# Nanobody mutants against a DUF3562 domain-containing protein

The target was a DUF3562 domain-containing protein from Mycobacteriaceae.

Target sequence: MAAKTEEQVFTEIETRLTAKFADLPPARVTTVIDGARQQFAGSPIRDFVPLLVERRAEQELARLLADDAAR

Starting nanobody (VHH) sequence: EVQLVESGGGLVQPGGSLTLSCAASGFTFSTYIMAWYRQAPGKKRELVAGILDNGGKKYMDSVKGRFTISRDNAKNSVYLQMNSLRAEDTAVYYCAALDFDPGPRGSVTVYWGQGTLVTVSS

Co-folded model of the target and the binder:
Amino acid sequence: MAAKTEEQVFTEIETRLTAKFADLPPARVTTVIDGARQQFAGSPIRDFVPLLVERRAEQELARLLADDAAR
Amino acid sequence: EVQLVESGGGLVQPGGSLTLSCAASGFTFSTYIMAWYRQAPGKKRELVAGILDNGGKKYMDSVKGRFTISRDNAKNSVYLQMNSLRAEDTAVYYCAALDFDPGPRGSVTVYWGQGTLVTVSS
């Protein structure tokens, strides 16, 4: 059975994080996810790349919300 | 020096259960992704289950509902509970630790244990 492609998994991640961080502009969420994806673009081990990207993006989005609140 | 030592493998009948353990040393365990891979003779090594430092888990489809990964950061250990074992689960099981360094090149280093054999046979 063919598994989901890495791209299909990232589409699901973008949907989840956009909903979770609805207080941020969707384009900002996309930009953060894309930046996290680039950090792993060269990894020869792909099994955890989507999980790592999602974790990194969530951490960065949470930091952005916290920074906005501190202003 | 990073060391990963697996244990708990053995011979078990179909439908049986085993618990694999992996004791880790030489790194800050709580910040690593830990995983179990397996390799049957003539097959590629494949991910069985992984657990992130925040507790997020991933399983291959064929083991979902039968296998459970867990970690105990106080004991520097990761576990794989294997239930409802099948002949297709026969393999050498390897503990793995992923050292993520998110630099400009996005490098990831994987450390491997020596493996523990699980044989599911009548």
């Amino acid at each position: 059975m063919a598994a989901k492609t890495e791209e299909q998994v990232f589409t699901e991640i973008e949907t989840r994080l956009t909903a979770k961080f609805a207080d941020l502009p969707p384009a900002r969420v996309t930009t953060v996810i894309d930046g996290a994806r680039q950090q792993f673009a060269g990894s020869p081990i792909r099994d955890f790349v989507p999980l790592l990207v999602e974790r990194r993006a969530e951490q960065e989005l949470a930091r952005l919300l916290a920074d906005d609140a501190a202003r | 020096e990073v060391q990963l030592v697996e244990s708990g493998g053995g011979l078990v009948q179909p439908g049986g259960s085993l618990t694999l353990s992996c004791a880790a040393s030489g790194f800050t365990f709580s910040t690593y992704i830990m995983a179990w891979y397996r390799q049957a003779p003539g097959k590629k090594r494949e991910l069985v289950a992984g657990i992130l430092d925040n507790g997020g888990k991933k399983y291959m489809d064929s083991v979902k509902g039968r296998f459970t990964i867990s970690r105990d950061n106080a004991k520097n250990s990761v576990y794989l509970q294997m239930n409802s074992l099948r002949a297709e689960d026969t393999a050498v099981y390897y503990c793995a630790a992923l050292d993520f360094d998110p630099g400009p090149r996005g490098s990831v280093t994987v450390y491997w244990g020596q493996g523990t054999l699980v044989t599911v046979s009548s």

All structures and binding effects described here were inferred by computation, and none was measured.

(1) V108S replaced a hydrophobic CDR3 side chain with a small polar one. The starting design, which served as the first reference, had no reliable placement on the target, so the contacts of V108 were unknown. The mutation was computed to be neutral and was not kept. The mutant's placement was equally uncertain.

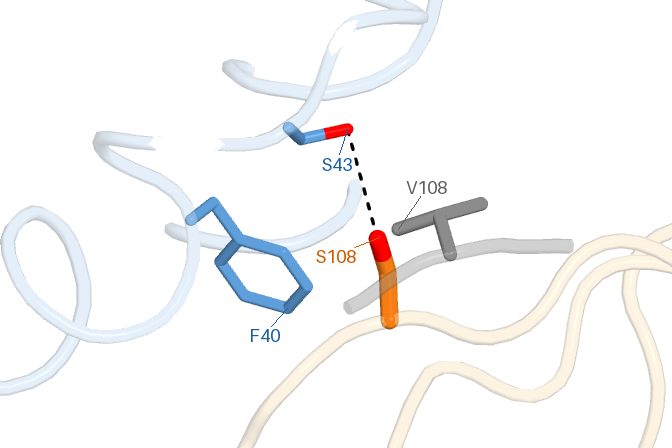
V108S near target F40 and S43, with the old side chain gray, the new one orange and target residues blue. In every panel, a dashed line is a polar contact in that particular model; the description keeps to bonds found in a majority of the models.

(2) D101R reversed the charge of a CDR3 residue whose contacts were likewise unknown. It was predicted to improve binding, and the mutant became the reference. The complex could now be modelled, but R101 had no consistent partner on the target, so direct contacts did not explain the gain.

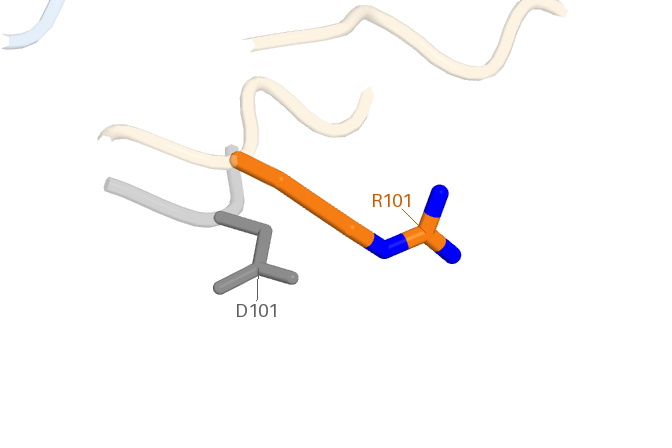
D101R, with no target residue close enough to be drawn.

(3) I33P in CDR1 was combined with K58V in CDR2. I33 had rested against target F48 and L52, while K58 had touched target D47 and hydrogen-bonded to its backbone. The calculation disfavored the pair. P33 retained only target F48, and V58 lay against target L51 instead of D47. Binder L52 and N54 gained contact with target L52 and R55, respectively, but binder L98 lost target I45, and binder F100 lost target F40 and S43. The missing hydrogen bond and looser CDR3 packing may both have mattered, though the two mutations' effects could not be separated.

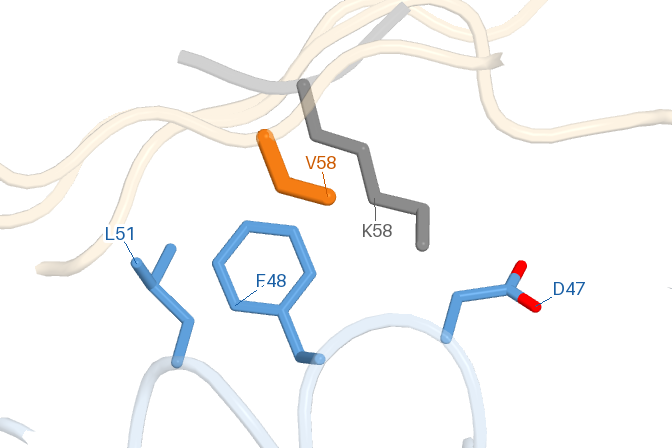
K58V beside target D47, F48 and L51.

(4) I33N placed a polar amide where isoleucine had contacted target F48 and L52. The modelled interaction got much weaker, and no dependable binding geometry remained. Asparagine was probably a poor match for these two hydrophobic side chains, which offer it no hydrogen-bonding partner.

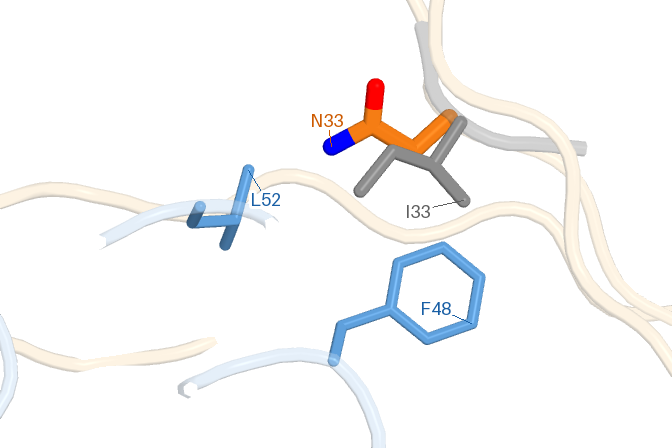
I33N beside target F48 and L52.

(5) G103S added a side chain to a CDR3 glycine whose backbone had hydrogen-bonded to target Q39, including to its main chain. The mutation was predicted to be harmful. S103 made no lasting target contact. Binder K58 also lost its bond to target D47, and binder L98 and F100 lost target I45 and F40, respectively. The loop may have needed glycine's conformational freedom to sit properly.

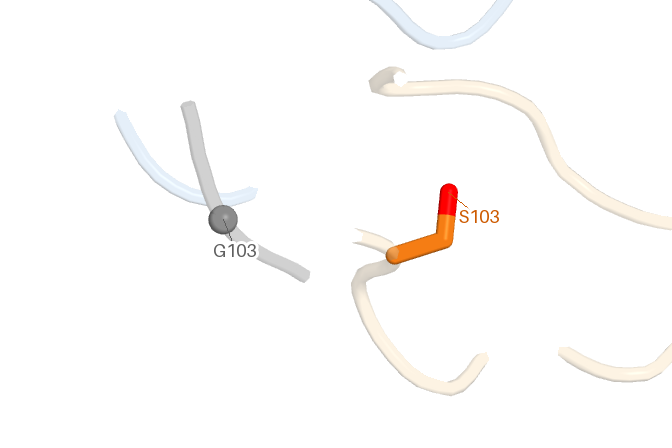
G103S, with the old binder laid onto the new pose and no target residue near enough to draw.

(6) P102H replaced a CDR3 proline that had lain against target F40 and R56. It was computed to be unfavorable. H102 held neither contact, binder F100 lost target S43 and I45, and binder G103 lost a hydrogen bond to target Q39. A new backbone bond between binder G106 and target S43 apparently did not compensate. The rigid proline ring likely both supplied packing and shaped the loop.

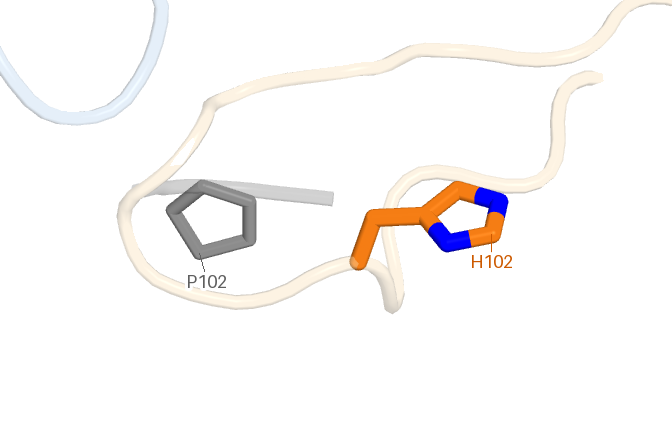
P102H, with the old binder laid onto the new pose and no target residue within drawing range.

(7) N54D in CDR2 was paired with L98W in CDR3. N54 had only grazed target R55, whereas L98 had sat against target I45 and F48. Together they were predicted to impair binding, and the mutant could not be placed reliably. Crowding by the large tryptophan was a plausible cause, but neither mutation was tested alone.

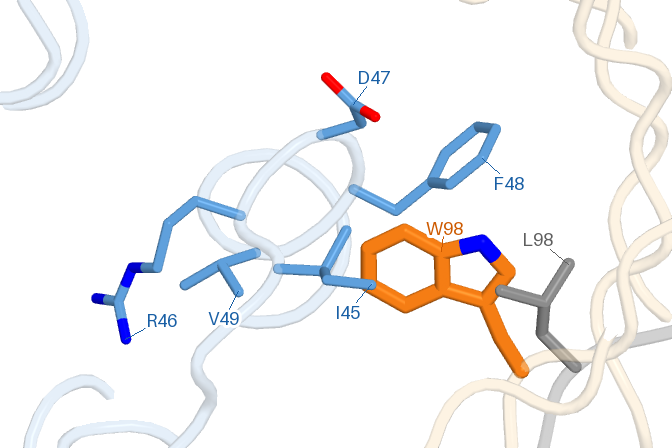
L98W with target I45, R46, D47, F48 and V49.

(8) D53W exchanged the CDR2 aspartate that had formed a salt bridge with target R55 for a bulky aromatic residue. The calculation disfavored it and left the binding geometry unresolved. Tryptophan cannot supply the negative charge for that bridge, and its size may have added to the cost.

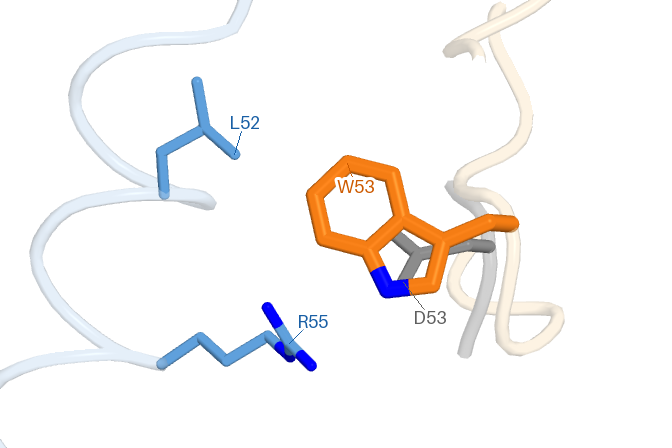
D53W near target L52 and R55.

(9) F100W enlarged a CDR3 ring that had nestled among target F40, S43, I45, F48 and L52. The modelled interaction got weaker. No trustworthy arrangement of the complex emerged, possibly because the fused indole rings did not fit a pocket suited to a single ring.

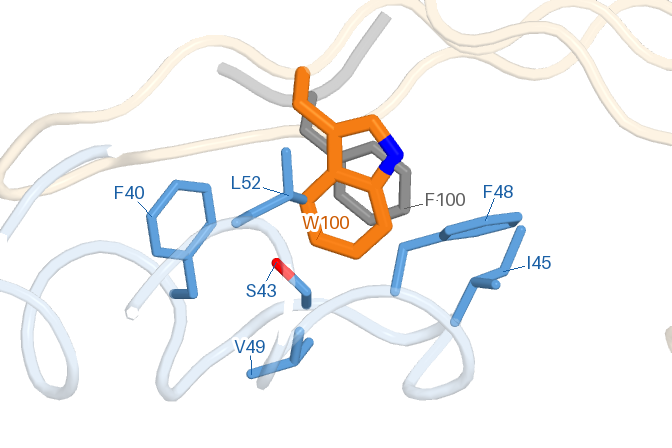
F100W among target F40, S43, I45, F48, V49 and L52.

(10) A35D introduced a charge in CDR1, where alanine had touched target F48. It was computed to be strongly unfavorable, and the binder's position became uncertain. Burying a carboxylate against a phenyl ring would be expected to strip it of water with little in return.

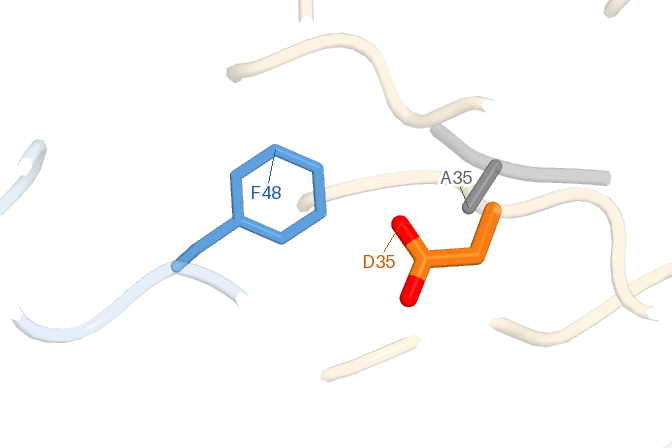
A35D next to target F48.

(11) N54Q lengthened the CDR2 amide that had brushed target R55. It was predicted to be harmless, and the reference stayed the same. Q54 made only glancing contact with target R55 and Q59, while binder L52 lost its contact with target F48. The result suggested a tolerant position at the interface edge.

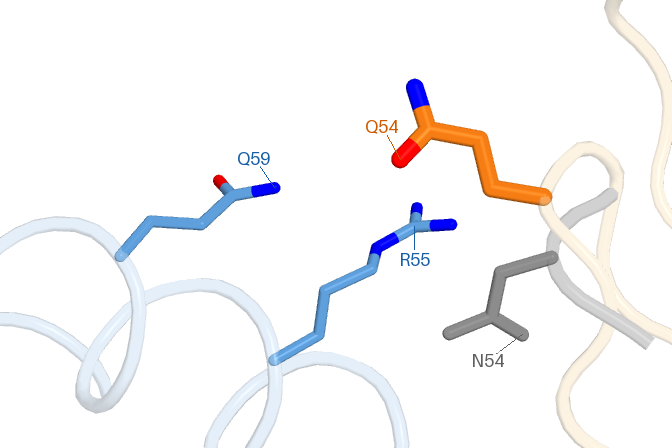
N54Q near target R55 and Q59.

(12) F100Y added a hydroxyl to the CDR3 ring surrounded by target F40, S43, I45, F48 and L52. The calculation strongly favored this mutant, which became the reference with D101R retained. Y100 preserved all those contacts and added a hydrogen bond to the backbone of target I45, although binder K58 no longer packed against target D47. Unlike tryptophan, tyrosine apparently kept the fit of the single ring while satisfying a polar group in the pocket.

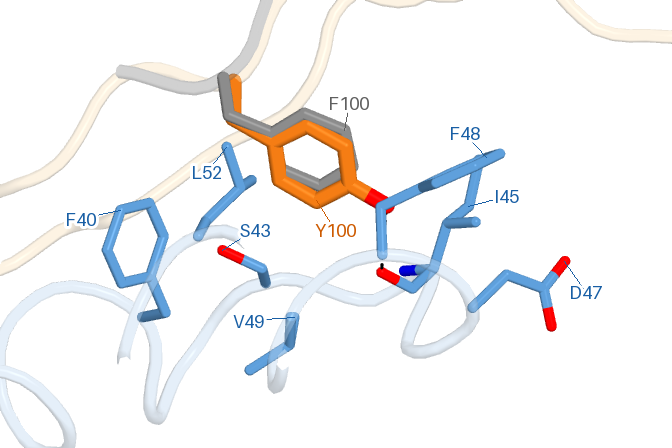
F100Y among target F40, S43, I45, D47, F48, V49 and L52.

(13) G56T in CDR2 and G106S in CDR3 gave side chains to two glycines. G56 had lacked a regular partner, and G106 had only skimmed target Q39, G42 and S43. The pair was predicted to be helpful, and both mutations entered the reference. T56 leaned on target L51, while S106 met target F40 and G42 and hydrogen-bonded to the backbones of target G42 and S43. Binder K58 also gained contact with target F48. Both small side chains seemed to fill unused space, so neither could be given sole credit.

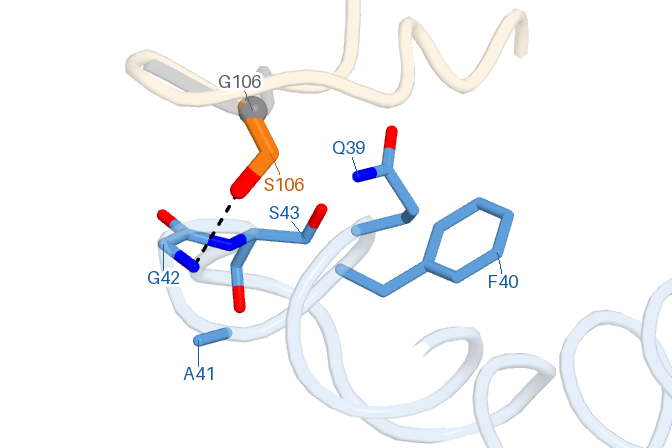
G106S alongside target Q39, F40, A41, G42 and S43.

(14) A35F put an aromatic ring where the CDR1 alanine had met target F48. It was predicted to impair binding severely, and the complex was no longer well defined. Taken with A35D, this suggested that the space beside target F48 was too tight for a substantially larger residue, whether charged or hydrophobic.

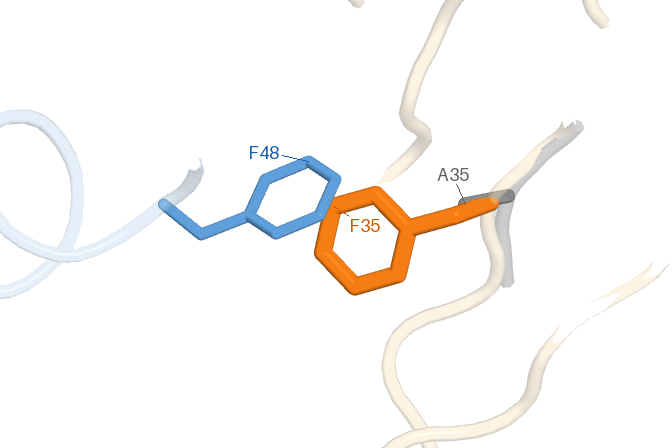
A35F next to target F48, with the mutant laid onto the earlier design's pose.

(15) N54E placed an acid at the CDR2 position that had lightly touched target R55. The modelled interaction was essentially unchanged, and the mutation was not adopted. E54 did lie against target R55 and form a salt bridge with it. An ion pair at the interface edge may have added little, particularly as binder D53 already paired with that arginine.

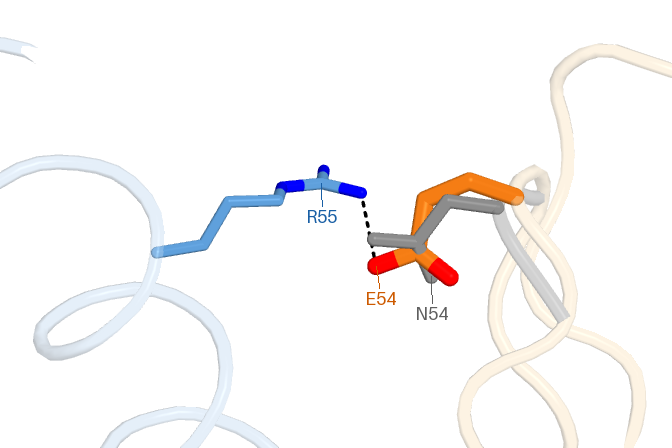
N54E beside target R55.

(16) G103E put a long acidic side chain on the CDR3 residue whose backbone had bonded to target Q39. The calculation disfavored it. E103 kept the bond between the main chains and rested against target Q39, but lost the other hydrogen bond to it. As with serine, a side chain here appeared to disturb the geometry that glycine allowed.

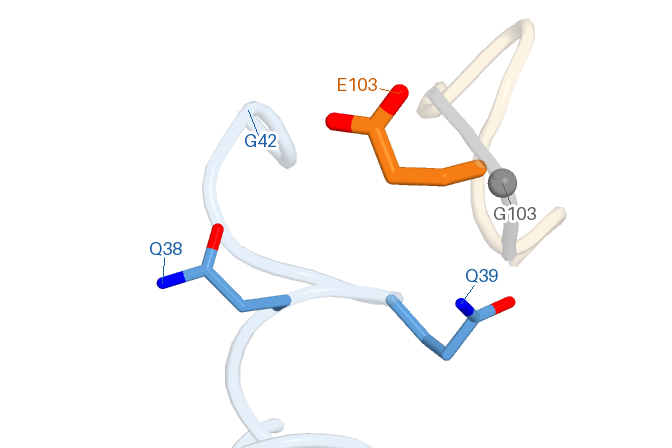
G103E near target Q38, Q39 and G42.

(17) R101Q removed the charge from a CDR3 residue that now just reached target Q39. It was computed to be neutral, so the reference kept arginine. Q101 had no persistent target contact. The earlier predicted gain from D101R may therefore have come from removing aspartate more than from adding a positive charge.

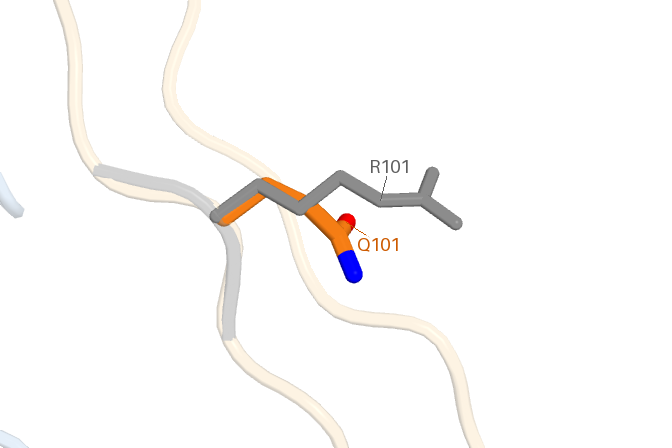
R101Q, with no target residue close enough to appear.

(18) S106L replaced the CDR3 serine that had touched target F40 and G42 and bonded to the backbones of target G42 and S43. The mutation was predicted to be very harmful. L106 contacted all of these residues but formed neither hydrogen bond. Hydrophobic bulk was probably no substitute for a small hydroxyl against the main chain of this target loop.

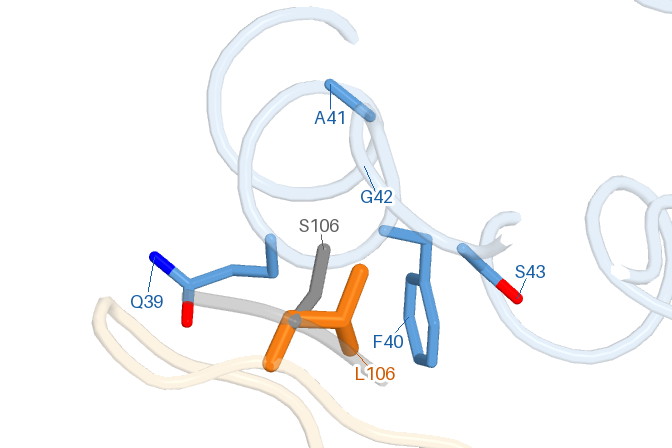
S106L alongside target Q39, F40, A41, G42 and S43.

(19) V110I slightly enlarged a CDR3 residue that had rested on target I45. The calculation neither favored nor disfavored it, and the reference stood. I110 made the same contact, suggesting that either branched hydrophobic residue sufficed.

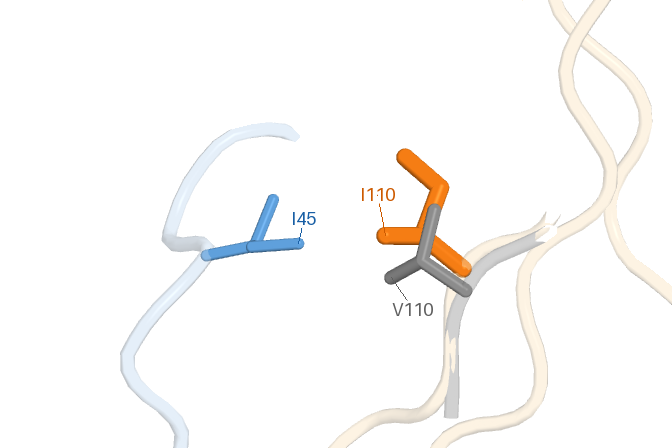
V110I next to target I45.

The best design overall was mutant 13, which carried G56T, F100Y, D101R and G106S. It was strongly favored over the starting design, and its interface was predicted with confidence.

Final sequence: EVQLVESGGGLVQPGGSLTLSCAASGFTFSTYIMAWYRQAPGKKRELVAGILDNGTKKYMDSVKGRFTISRDNAKNSVYLQMNSLRAEDTAVYYCAALDYRPGPRSSVTVYWGQGTLVTVSS

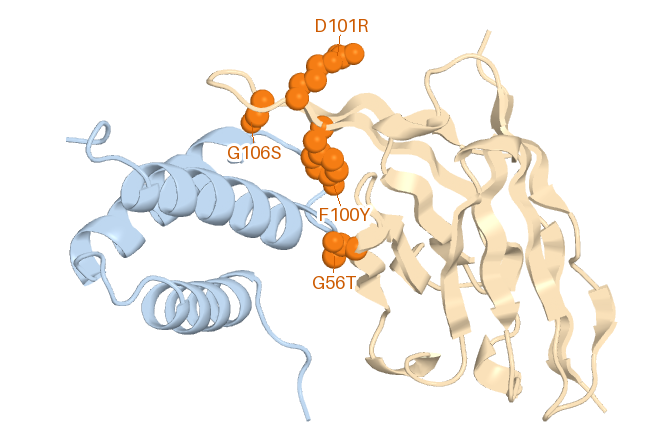
The whole final complex, with the target pale blue, the binder pale orange and side chains that differ from the start as orange spheres.

The predictions favored a binder that covered the hydrophobic surface of target F40, I45, F48, L51 and L52 while hydrogen-bonding to the nearby backbone. Binder Y100 did both, reaching the main chain of target I45. Around target F48, the preferred binder residues were a hydrophobic isoleucine at 33 and a small alanine at 35, accompanied by L47, L52 and L98. In CDR3, the calculation favored proline at 102, glycine at 103 against target Q39, and a small hydroxyl-bearing residue at 106 for the backbone of target G42 and S43. On the polar side, binder D53 supplied an acid for target R55, and binder Y37 and K58 hydrogen-bonded to target D47.

The predictions argued against a polar amide at binder position 33, charge or bulk at 35, tryptophan at 53 or 100, replacement of P102 or G103, and leucine at 106. Glutamine or glutamate at 54, glutamine in place of arginine at 101, and isoleucine at 110 were tolerated without computed benefit.